Editing an antibody Fv against an AraC-family helix-turn-helix protein

The target is an AraC-family helix-turn-helix regulatory protein from Gammaproteobacteria, possibly a single domain of it. The site is mostly helical, with a stretch of loop, and mixes charged and hydrophobic side chains.

Target sequence: MPPYIDEITDLVRKQIAYLLHQGEPTIEQLAERLNYSRRTLQRRLTEAGTNFRKELNIVRYELAKSYLKDPRLQIVEIALLLGYAEHSPFTRAYKEWSGKTPQQAREEMNN

Starting Fv: VH: EVKLVESGGDLVKPGGSLKLSCAASGFPFSYLSMSWVRQTPDKRLEWVATISGDGSNTYYPDSVKGRFTISRDNAKNTLYLQMSSLKSEDTAMYYCARLDRSPPLGGIYWGQGTTVTVSS VL: DIELTQSPSSLTVTAGEKVTMSCKSSQSIPEKFFGFVDLTWYQQKPGQPPKLLIYWAEFRASGVPDRFTGSGSGRDFTLTISSVQAEDLAVYYCQNDYKGTITFGAGTKLELK

Backbone model:
Amino acid sequence: MPPYIDEITDLVRKQIAYLLHQGEPTIEQLAERLNYSRRTLQRRLTEAGTNFRKELNIVRYELAKSYLKDPRLQIVEIALLLGYAEHSPFTRAYKEWSGKTPQQAREEMNN
Amino acid sequence: EVKLVESGGDLVKPGGSLKLSCAASGFPFSYLSMSWVRQTPDKRLEWVATISGDGSNTYYPDSVKGRFTISRDNAKNTLYLQMSSLKSEDTAMYYCARLDRSPPLGGIYWGQGTTVTVSS
Amino acid sequence: DIELTQSPSSLTVTAGEKVTMSCKSSQSIPEKFFGFVDLTWYQQKPGQPPKLLIYWAEFRASGVPDRFTGSGSGRDFTLTISSVQAEDLAVYYCQNDYKGTITFGAGTKLELK
């Protein structure tokens, strides 16, 4: 069993991952899926010490790491799966999150 | 609308060769990995090849490795499968497919298929 | 390599009945981050190519009716149709992708009386 995560953030992260299937998620879409008003969702996230943008970036980063382990997925394909229109914005974001480019991280994972 | 249209299926003799094509439209083909999957007469599905979006990586199961070659022409949005040393067990409907292995953005799609029959 | 065993191989039911079919993996399928499991269900109607039904074991694809539910983890996965419709006549396949090797179950054929 993985370490305990606050119930609201676990629910939020799972739904964000699902919503990325349809493009970049909005807080309105997330609130609707969780049966919250936007205001209630923001309050619950604030009480948990986080916010929508932070949770979106956490989900994108964790999914990116998972996708990078698959050599069949090109970096541009991973960017598309994470809701970026092109790989350059993804490369910049990933470097900000991890200190490395996606290509560098992939090379380290696959030896 | 995503569209995958296979062609080139035919009746061939054992030991023969055949090249299948798949015309793709409605999605950013050149960024995405593509696969061929076949369905044998007993309705079983079997993966036969995958190619990365830029064509730099290819993958095959042992059953076809060395006999089949997947390739792509991104300028023409076309996927290919070159088959050689064909055997009777290669008889199947061959599907061009976009398979999403993880959280899907853009979905999973299958073409209509093209039939390959290997018989004397 | 992972093998997927589907059961039963076929079912005959009347419209409106609840149907459950099984897909069992030879090895536990690893959970990805957020607890997702890479197990896919396809529906193939007679004369048509396979169509995506369920991904990540439990998520319905766009346009799939609510009567279809996927569940399971580890080695054991199920597809449930809560009230079978005439249009659900098809073969249902499960699929896994493990480190680039793509595997399909042999299918469960659903027939209606």
């Amino acid at each position: 069993m993985p370490p305990y995560i606050d119930e609201i953030t676990d629910l939020v992260r799972k739904q964000i991952a699902y919503l990325l299937h349809q493009g970049e998620p909005t807080i309105e879409q997330l609130a609707e899926r969780l049966n919250y008003s936007r205001r209630t969702l923001q309050r619950r996230l604030t009480e948990a010490g986080t916010n929508f943008r932070k949770e979106l970036n956490i989900v994108r980063y964790e999914l990116a790491k998972s996708y990078l382990k698959d050599p069949r997925l090109q970096i541009v394909e991973i960017a598309l799966l994470l809701g970026y229109a092109e790989h350059s914005p993804f490369t910049r974001a990933y470097k900000e999150w991890s200190g490395k480019t996606p290509q560098q991280a992939r090379e380290e994972m696959n030896n | 609308e995503v569209k995958l249209v296979e062609s080139g299926g035919d009746l061939v003799k054992p030991g023969g060769s055949l090249k299948l094509s798949c015309a793709a439209s409605g999605f950013p083909f050149s960024y995405l990995s593509m696969s061929w999957v076949r369905q044998t007469p007993d309705k079983r599905l079997e993966w036969v090849a995958t190619i990365s979006g830029d064509g730099s990586n290819t993958y095959y199961p042992d059953s076809v490795k060395g006999r089949f070659t997947i390739s792509r022409d991104n300028a023409k949005n076309t996927l290919y499968l070159q088959m050689s040393s064909l055997k009777s067990e290669d008889t199947a409907m061959y599907y061009c497919a976009r398979l999403d292995r993880s959280p899907p953005l853009g979905g999973i799609y299958w073409g209509q298929g093209t039939t390959v029959t290997v018989s004397s | 390599d992972i093998e997927l065993t589907q059961s039963p191989s076929s079912l005959t039911v009347t419209a409106g009945e609840k149907v459950t079919m099984s897909c069992k993996s030879s090895q536990s399928i690893p959970e990805k981050f957020f607890g997702f499991v890479d197990l896919t269900w396809y529906q193939q109607k007679p004369g048509q190519p396979p169509k995506l039904l369920i991904y990540w074991a439990e998520f319905r694809a766009s346009g799939v009716p609510d009567r279809f539910t996927g569940s399971g983890s580890g080695r054991d996965f199920t597809l449930t149709i809560s009230s079978v419709q005439a249009e659900d006549l098809a073969v249902y396949y499960c699929q896994n992708d493990y480190k680039g090797t793509i595997t399909f179950g042999a299918g469960t054929k659903l027939e209606l009386k």

Numbering is sequential along each chain. Antibody residues are marked VH or VL, and unmarked residues belong to the target. All structures and binding effects here are computed, and would need confirming by experiment.

At the outset, VH lies against the Asp70–Gln74 loop and the helix bearing Glu77 and Leu80, with CDR-H3 reaching His21. VL aromatics cover parts of the Arg13–Tyr18 and Val59–Ser66 stretches. VL Glu58 forms a salt bridge with Lys14, as does VL Asp97 with Arg72.

The first mutant, VH Arg101→Pro with VH Ser102→Ala, is predicted to bind more tightly than the starting Fv and becomes the current lead. The arginine paired with Asp70 but also sat near the like charge of Arg72. Proline instead meets His21, which VH Pro104 releases, and VH 102 moves from Tyr67 to Leu81. Less repulsion and a new hydrophobic contact may outweigh the lost salt bridge, though neither edit is tested alone.

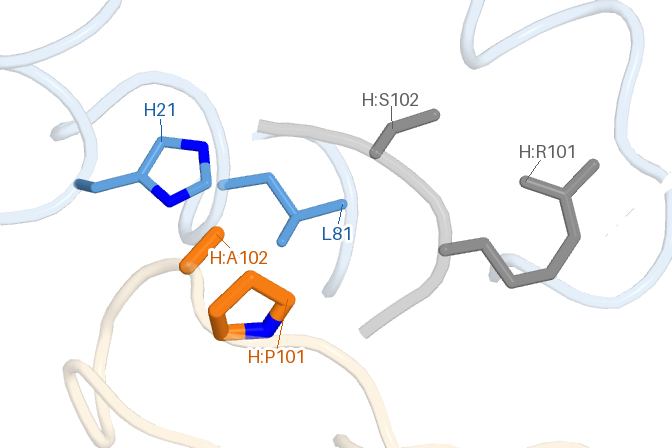
VH Arg101→Pro and VH Ser102→Ala near His21 and Leu81, with the old binder laid onto the new pose, old side chains gray, new ones orange and target residues blue. Dashes in these pictures mark polar contacts in a single prediction; only those that persist from model to model count as bonds in the text.

Combining VH Asn57→Tyr, VH Pro101→Gln, VH Ala102→Val and VH Pro103→Phe is expected to reduce affinity. The tyrosine reaches Pro71 and Arg72, but both replaced prolines had touched His21, and now the glutamine has no steady partner while the phenylalanine turns to Leu63. Valine trades Leu81 for Tyr67. The VH Tyr59 contact with Arg72 and a salt bridge from VH Arg98 to Glu77 also go, so the cost may be widely spread.

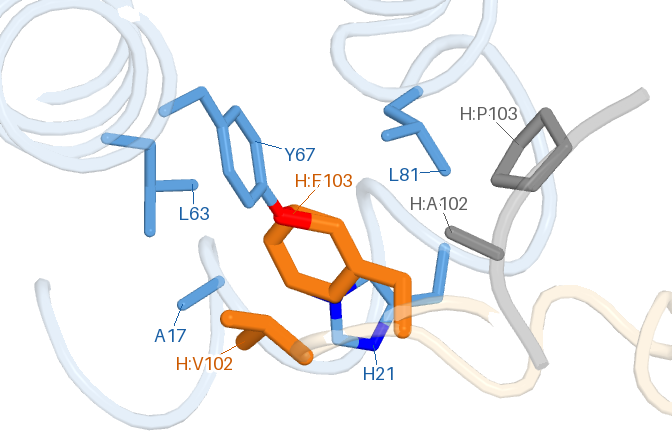
VH Pro103→Phe and VH Ala102→Val with Ala17, His21, Leu63, Tyr67 and Leu81, the old binder laid onto the new pose.

With VH Gly53→Asn, VH Ala102→Gly, VL Phe36→Met and VL Gly100→Asn, the Fv scores far below the current lead and cannot be placed reliably. The original glycines only grazed Gln74 and Arg72, while the alanine touched Leu81 and the phenylalanine Lys14 and Ala17. Moving glycines around could disturb the loops, but no single edit can be blamed.

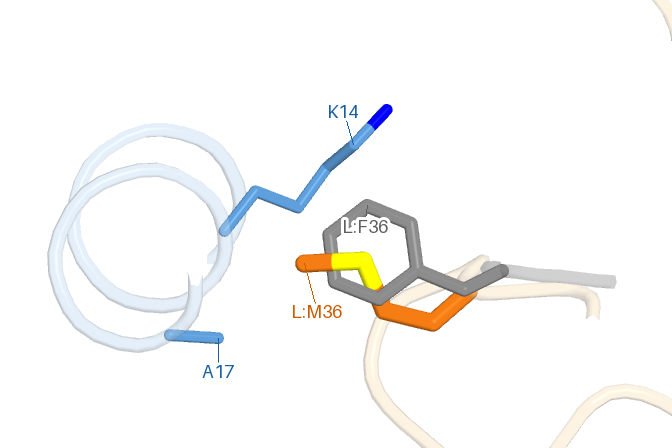
VL Phe36→Met, shown with Lys14 and Ala17.

VL Trp56→Gln on its own is predicted to impair binding severely, leaving no dependable model of the complex. This CDR-L2 tryptophan lies against Ala17 and His21. A small, flexible amide presumably cannot replace the broad ring over that part of the helix.

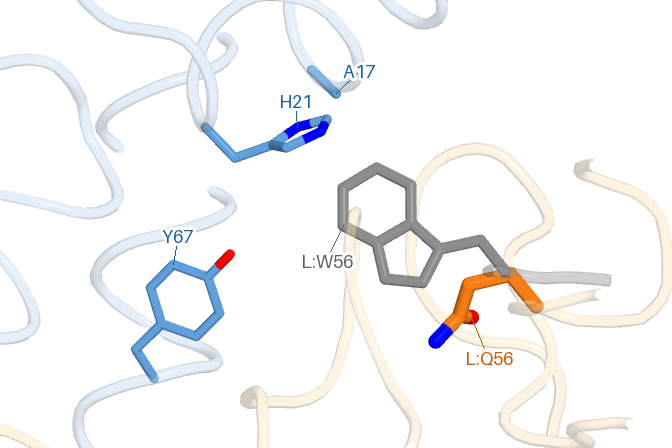
VL Trp56→Gln beside Ala17, His21 and Tyr67.

The set VH Ser30→Asn, VH Arg98→Tyr, VL Phe59→Arg and VL Asp97→Tyr is strongly disfavored by the calculation, and its binding mode is unresolved. The serine only brushed Gln74, but the other edits remove the salt bridges to Glu77 and Arg72 and the aromatic partner of Tyr18. Losing these together is a plausible cause.

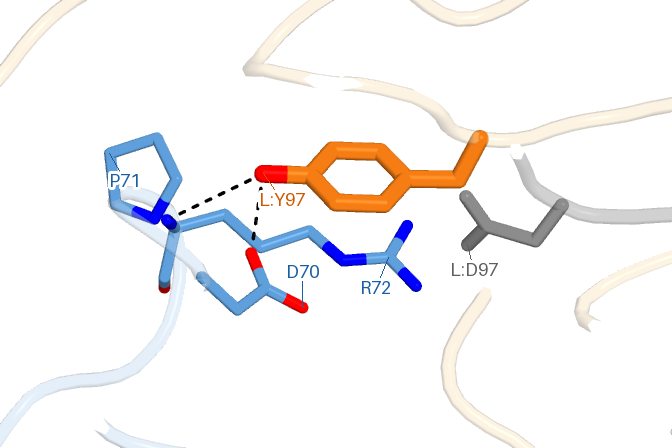
VL Asp97→Tyr, with Asp70, Pro71 and Arg72.

A framework edit, VL Tyr55→His, is predicted to bind more weakly. Tyrosine touched both Tyr18 and His21, whereas histidine keeps only Tyr18, albeit with a hydrogen bond. The pose shifts, bringing CDR-H3 against Tyr67 and Ala17 while VL Trp56 loses His21 and VH Arg98 loses Glu77. The larger ring may help seat the Fv.

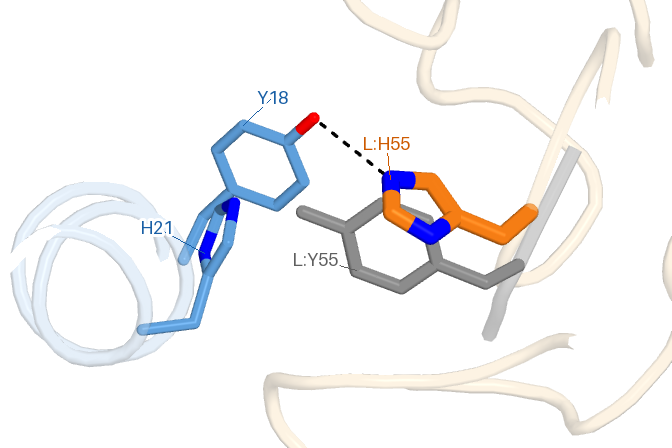
VL Tyr55→His next to Tyr18 and His21.

VH Thr50→Tyr leaves predicted binding essentially unchanged and is not kept. Where threonine hardly reached Arg72, tyrosine rests against it and hydrogen-bonds to its backbone. However, the backbone hydrogen bond from VH Tyr31 to Gln74 disappears, and the two effects may cancel.

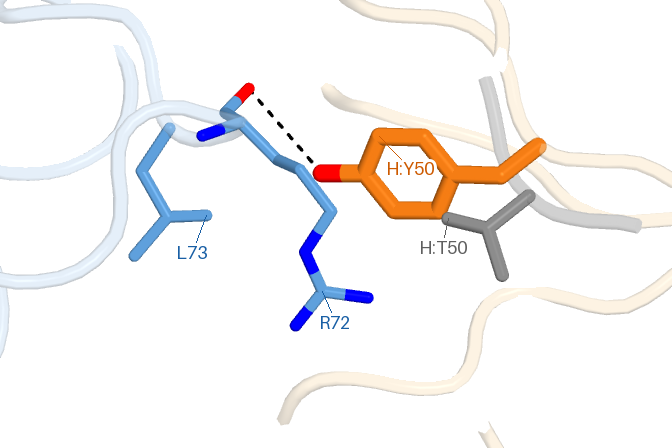
VH Thr50→Tyr alongside Arg72 and Leu73.

VH Tyr59→Phe is expected to enhance affinity and is carried forward. Without its hydroxyl, the ring keeps Arg72 and adds Pro71, and VH Thr50 also settles against Arg72. A wholly nonpolar ring probably suits the proline and the aliphatic stem of the arginine better.

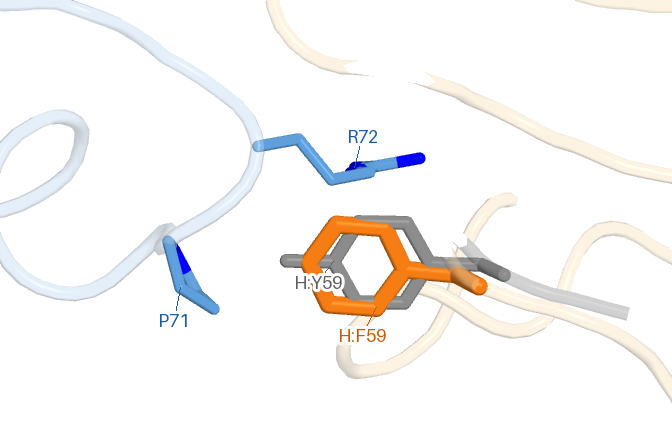
VH Tyr59→Phe with Pro71 and Arg72.

A mutant carrying VH Leu32→Tyr, VH Gly106→Leu, VL Gly35→Ala and VL Phe59→His is predicted to bind much more weakly, with no trustworthy pose. The original leucine touched Glu77 and the phenylalanine Tyr18. The glycines made little or no contact, so any harm from replacing them might come through loop shape or crowding.

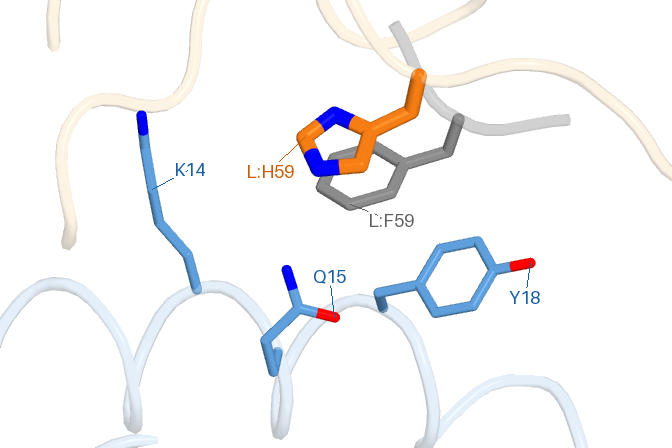
VL Phe59→His near Lys14, Gln15 and Tyr18.

Together, VH Leu32→Asn, VH Asn57→Glu, VH Pro104→Ser and VL Phe59→Ile score about level with the current lead, which stays. VH 104 leaves Leu80 and hydrogen-bonds to the His21 backbone, VH Leu105 gains Leu81, and isoleucine maintains the Tyr18 contact. Against that, VH 57 loses its hydrogen bond to the Pro71 backbone, and Glu77 slips away from VH 32, VH Ser33 and VH Arg98. Gains and losses appear to balance.

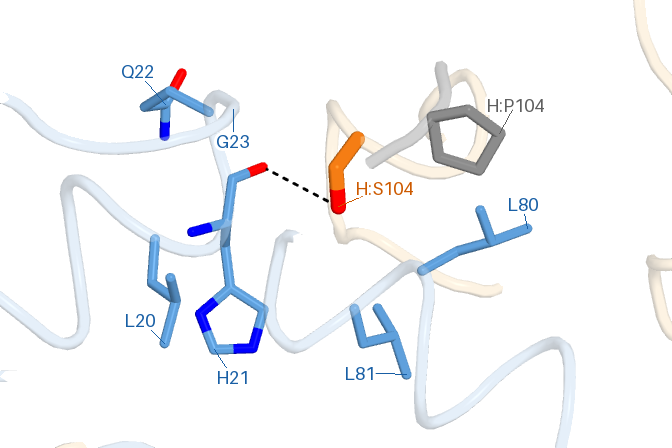
VH Pro104→Ser, with Leu20 through Gly23, Leu80 and Leu81.

VL Tyr55→Thr is disfavored by the calculation. The short side chain holds neither Tyr18 nor His21, and new VH contacts with Tyr18, Arg72 and Leu73 evidently do not compensate. As with histidine here, VL Trp56 loses His21 and VH Arg98 loses Glu77, suggesting that the tyrosine supports contacts beyond its own.

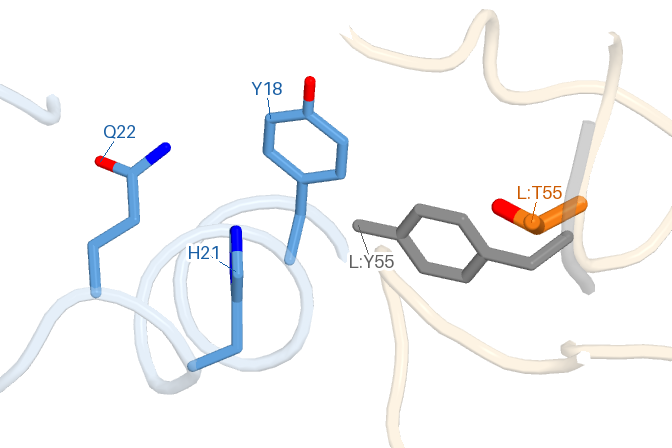
VL Tyr55→Thr beside Tyr18, His21 and Gln22.

Introducing VH Tyr31→Met, VH Leu32→Trp, VH Ala102→Leu and VL Trp56→Leu is expected to reduce affinity sharply, and the Fv finds no convincing placement. The tyrosine covered Val76 and Leu80, the leucine touched Glu77, and the alanine His21 and Leu81. Losing VL Trp56 from Ala17 and His21 might be enough, given the glutamine result, but this mutant cannot isolate it.

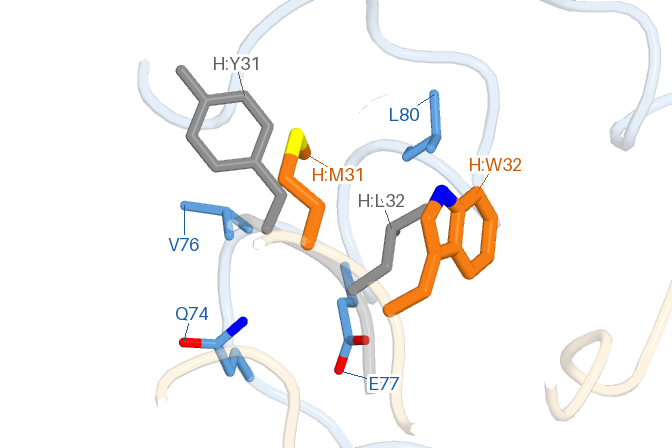
VH Tyr31→Met and VH Leu32→Trp with Gln74, Val76, Glu77 and Leu80.

VH Pro104→Thr is predicted to improve binding and joins the current lead. Proline rested on Leu80, while threonine lies against His21 and Gln22 and makes a main-chain hydrogen bond with His21. VH Pro103 gains Gln22, VH Leu105 gains Leu81 and VL Phe36 gains Tyr18, although VL Tyr55 loses His21. Releasing the proline's constraint probably lets the backbone reach this helix end, as serine did among other edits.

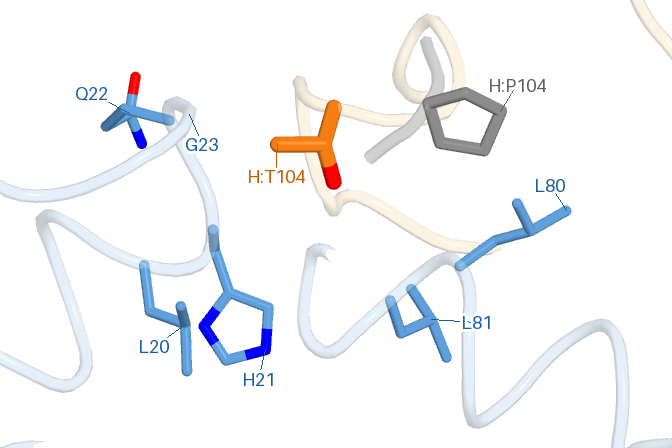
VH Pro104→Thr amid Leu20 through Gly23, Leu80 and Leu81.

Taken alone, VH Asn57→Tyr scores below the current lead. It exchanges a hydrogen bond to the Pro71 backbone for ring contacts with Pro71 and Arg72. VH Phe59 loses Pro71, VH Tyr31 loses Leu80 and VH Ser33 loses its bond to Glu77, despite CDR-H3 gains at Glu77 and Leu80. The extra ring may crowd a loop that is already well covered.

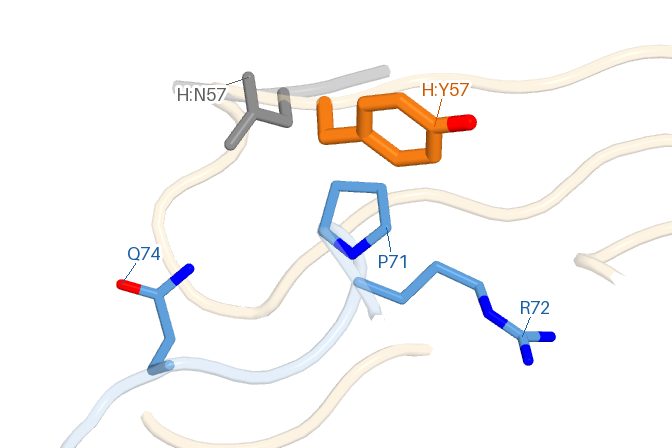
VH Asn57→Tyr near Pro71, Arg72 and Gln74.

The combination of VH Asp100→Tyr, VH Ala102→Ile, VH Pro103→Glu and VL Phe36→Met is favored by the calculation and becomes the current lead. Aspartate sat near the like charge of Glu77, whereas tyrosine hydrogen-bonds to Asp70 and Arg72 and lies against Leu73 and Leu81. Isoleucine moves from His21 to Leu80 and Leu81, and glutamate takes over the main-chain bond with His21 from VH Thr104. Methionine retains only Lys14. Glu77 loses VH Arg98 but gains a hydrogen bond from VH Ser33. Relieved repulsion and better coverage of the leucines are likely contributors, though their shares are unknown.

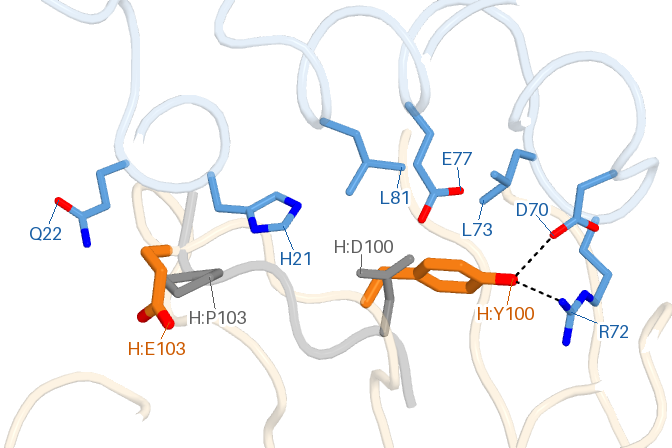
VH Asp100→Tyr and VH Pro103→Glu with His21, Gln22, Asp70, Arg72, Leu73, Glu77 and Leu81.

VH Leu32→Thr, VH Asn57→Met, VH Tyr100→Arg and VL Lys32→Arg together are predicted to bind far more weakly. Threonine gains a hydrogen bond to Glu77, and the VL arginine one to Ser66. The VH arginine keeps Leu73 and pairs with Glu77, but sits near Arg72 and forfeits the tyrosine's hydrogen bonds and Leu81 contact. Methionine drops the bond to Pro71, and VH Thr104 leaves Gln22. The new polar pairs seem poor compensation.

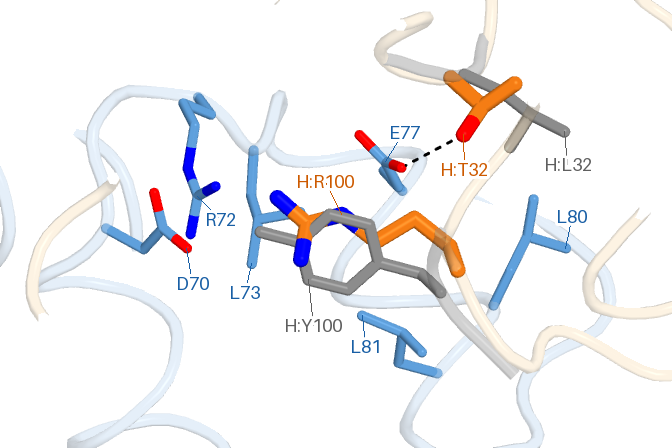
VH Tyr100→Arg and VH Leu32→Thr with Asp70, Arg72, Leu73, Glu77, Leu80 and Leu81.

The best design therefore carries VH Phe59, Tyr100, Pro101, Ile102, Glu103 and Thr104, plus VL Met36. It scores far above the starting Fv, and its interface is modelled with confidence.

Final Fv: VH: EVKLVESGGDLVKPGGSLKLSCAASGFPFSYLSMSWVRQTPDKRLEWVATISGDGSNTFYPDSVKGRFTISRDNAKNTLYLQMSSLKSEDTAMYYCARLYPIETLGGIYWGQGTTVTVSS VL: DIELTQSPSSLTVTAGEKVTMSCKSSQSIPEKFFGMVDLTWYQQKPGQPPKLLIYWAEFRASGVPDRFTGSGSGRDFTLTISSVQAEDLAVYYCQNDYKGTITFGAGTKLELK

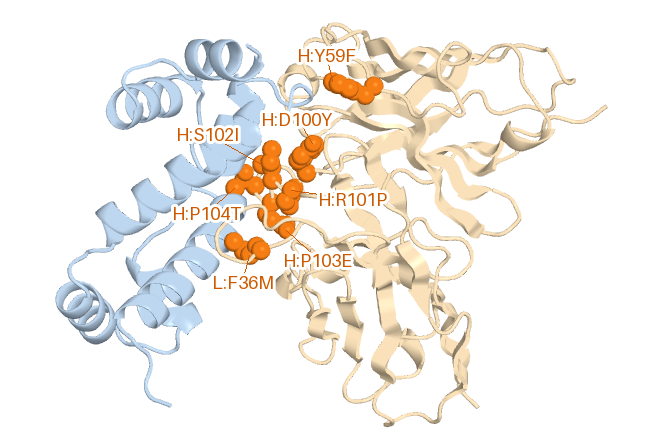
The final complex, target pale blue and Fv pale orange, with side chains that differ from the start as orange spheres.

Against this target, the predictions favor large aromatics at VL Tyr55 and VL Trp56 to cover Ala17, Tyr18 and His21. Around Pro71 and Arg72 they favor a nonpolar ring at VH 59 and a compact hydrogen-bonding asparagine at VH 57. In CDR-H3, threonine is preferred to proline at VH 104, with the loop backbone bonding to His21. VH Tyr100 and VH Ile102 serve Leu73, Leu80 and Leu81, although their support comes only from combined edits. VH Tyr31 over Val76 and Leu80, VL Phe34 against Val59, and the VL Glu58 and VL Asp97 salt bridges persist, but are never tested singly.

The calculations argue against shrinking VL 55 or VL 56 and against adding a ring at VH 57. More tentatively, they disfavor charges at VH 100 and VH 101, where acidic Asp70 and Glu77 lie close to basic Arg72 and a salt bridge to one can bring repulsion from another.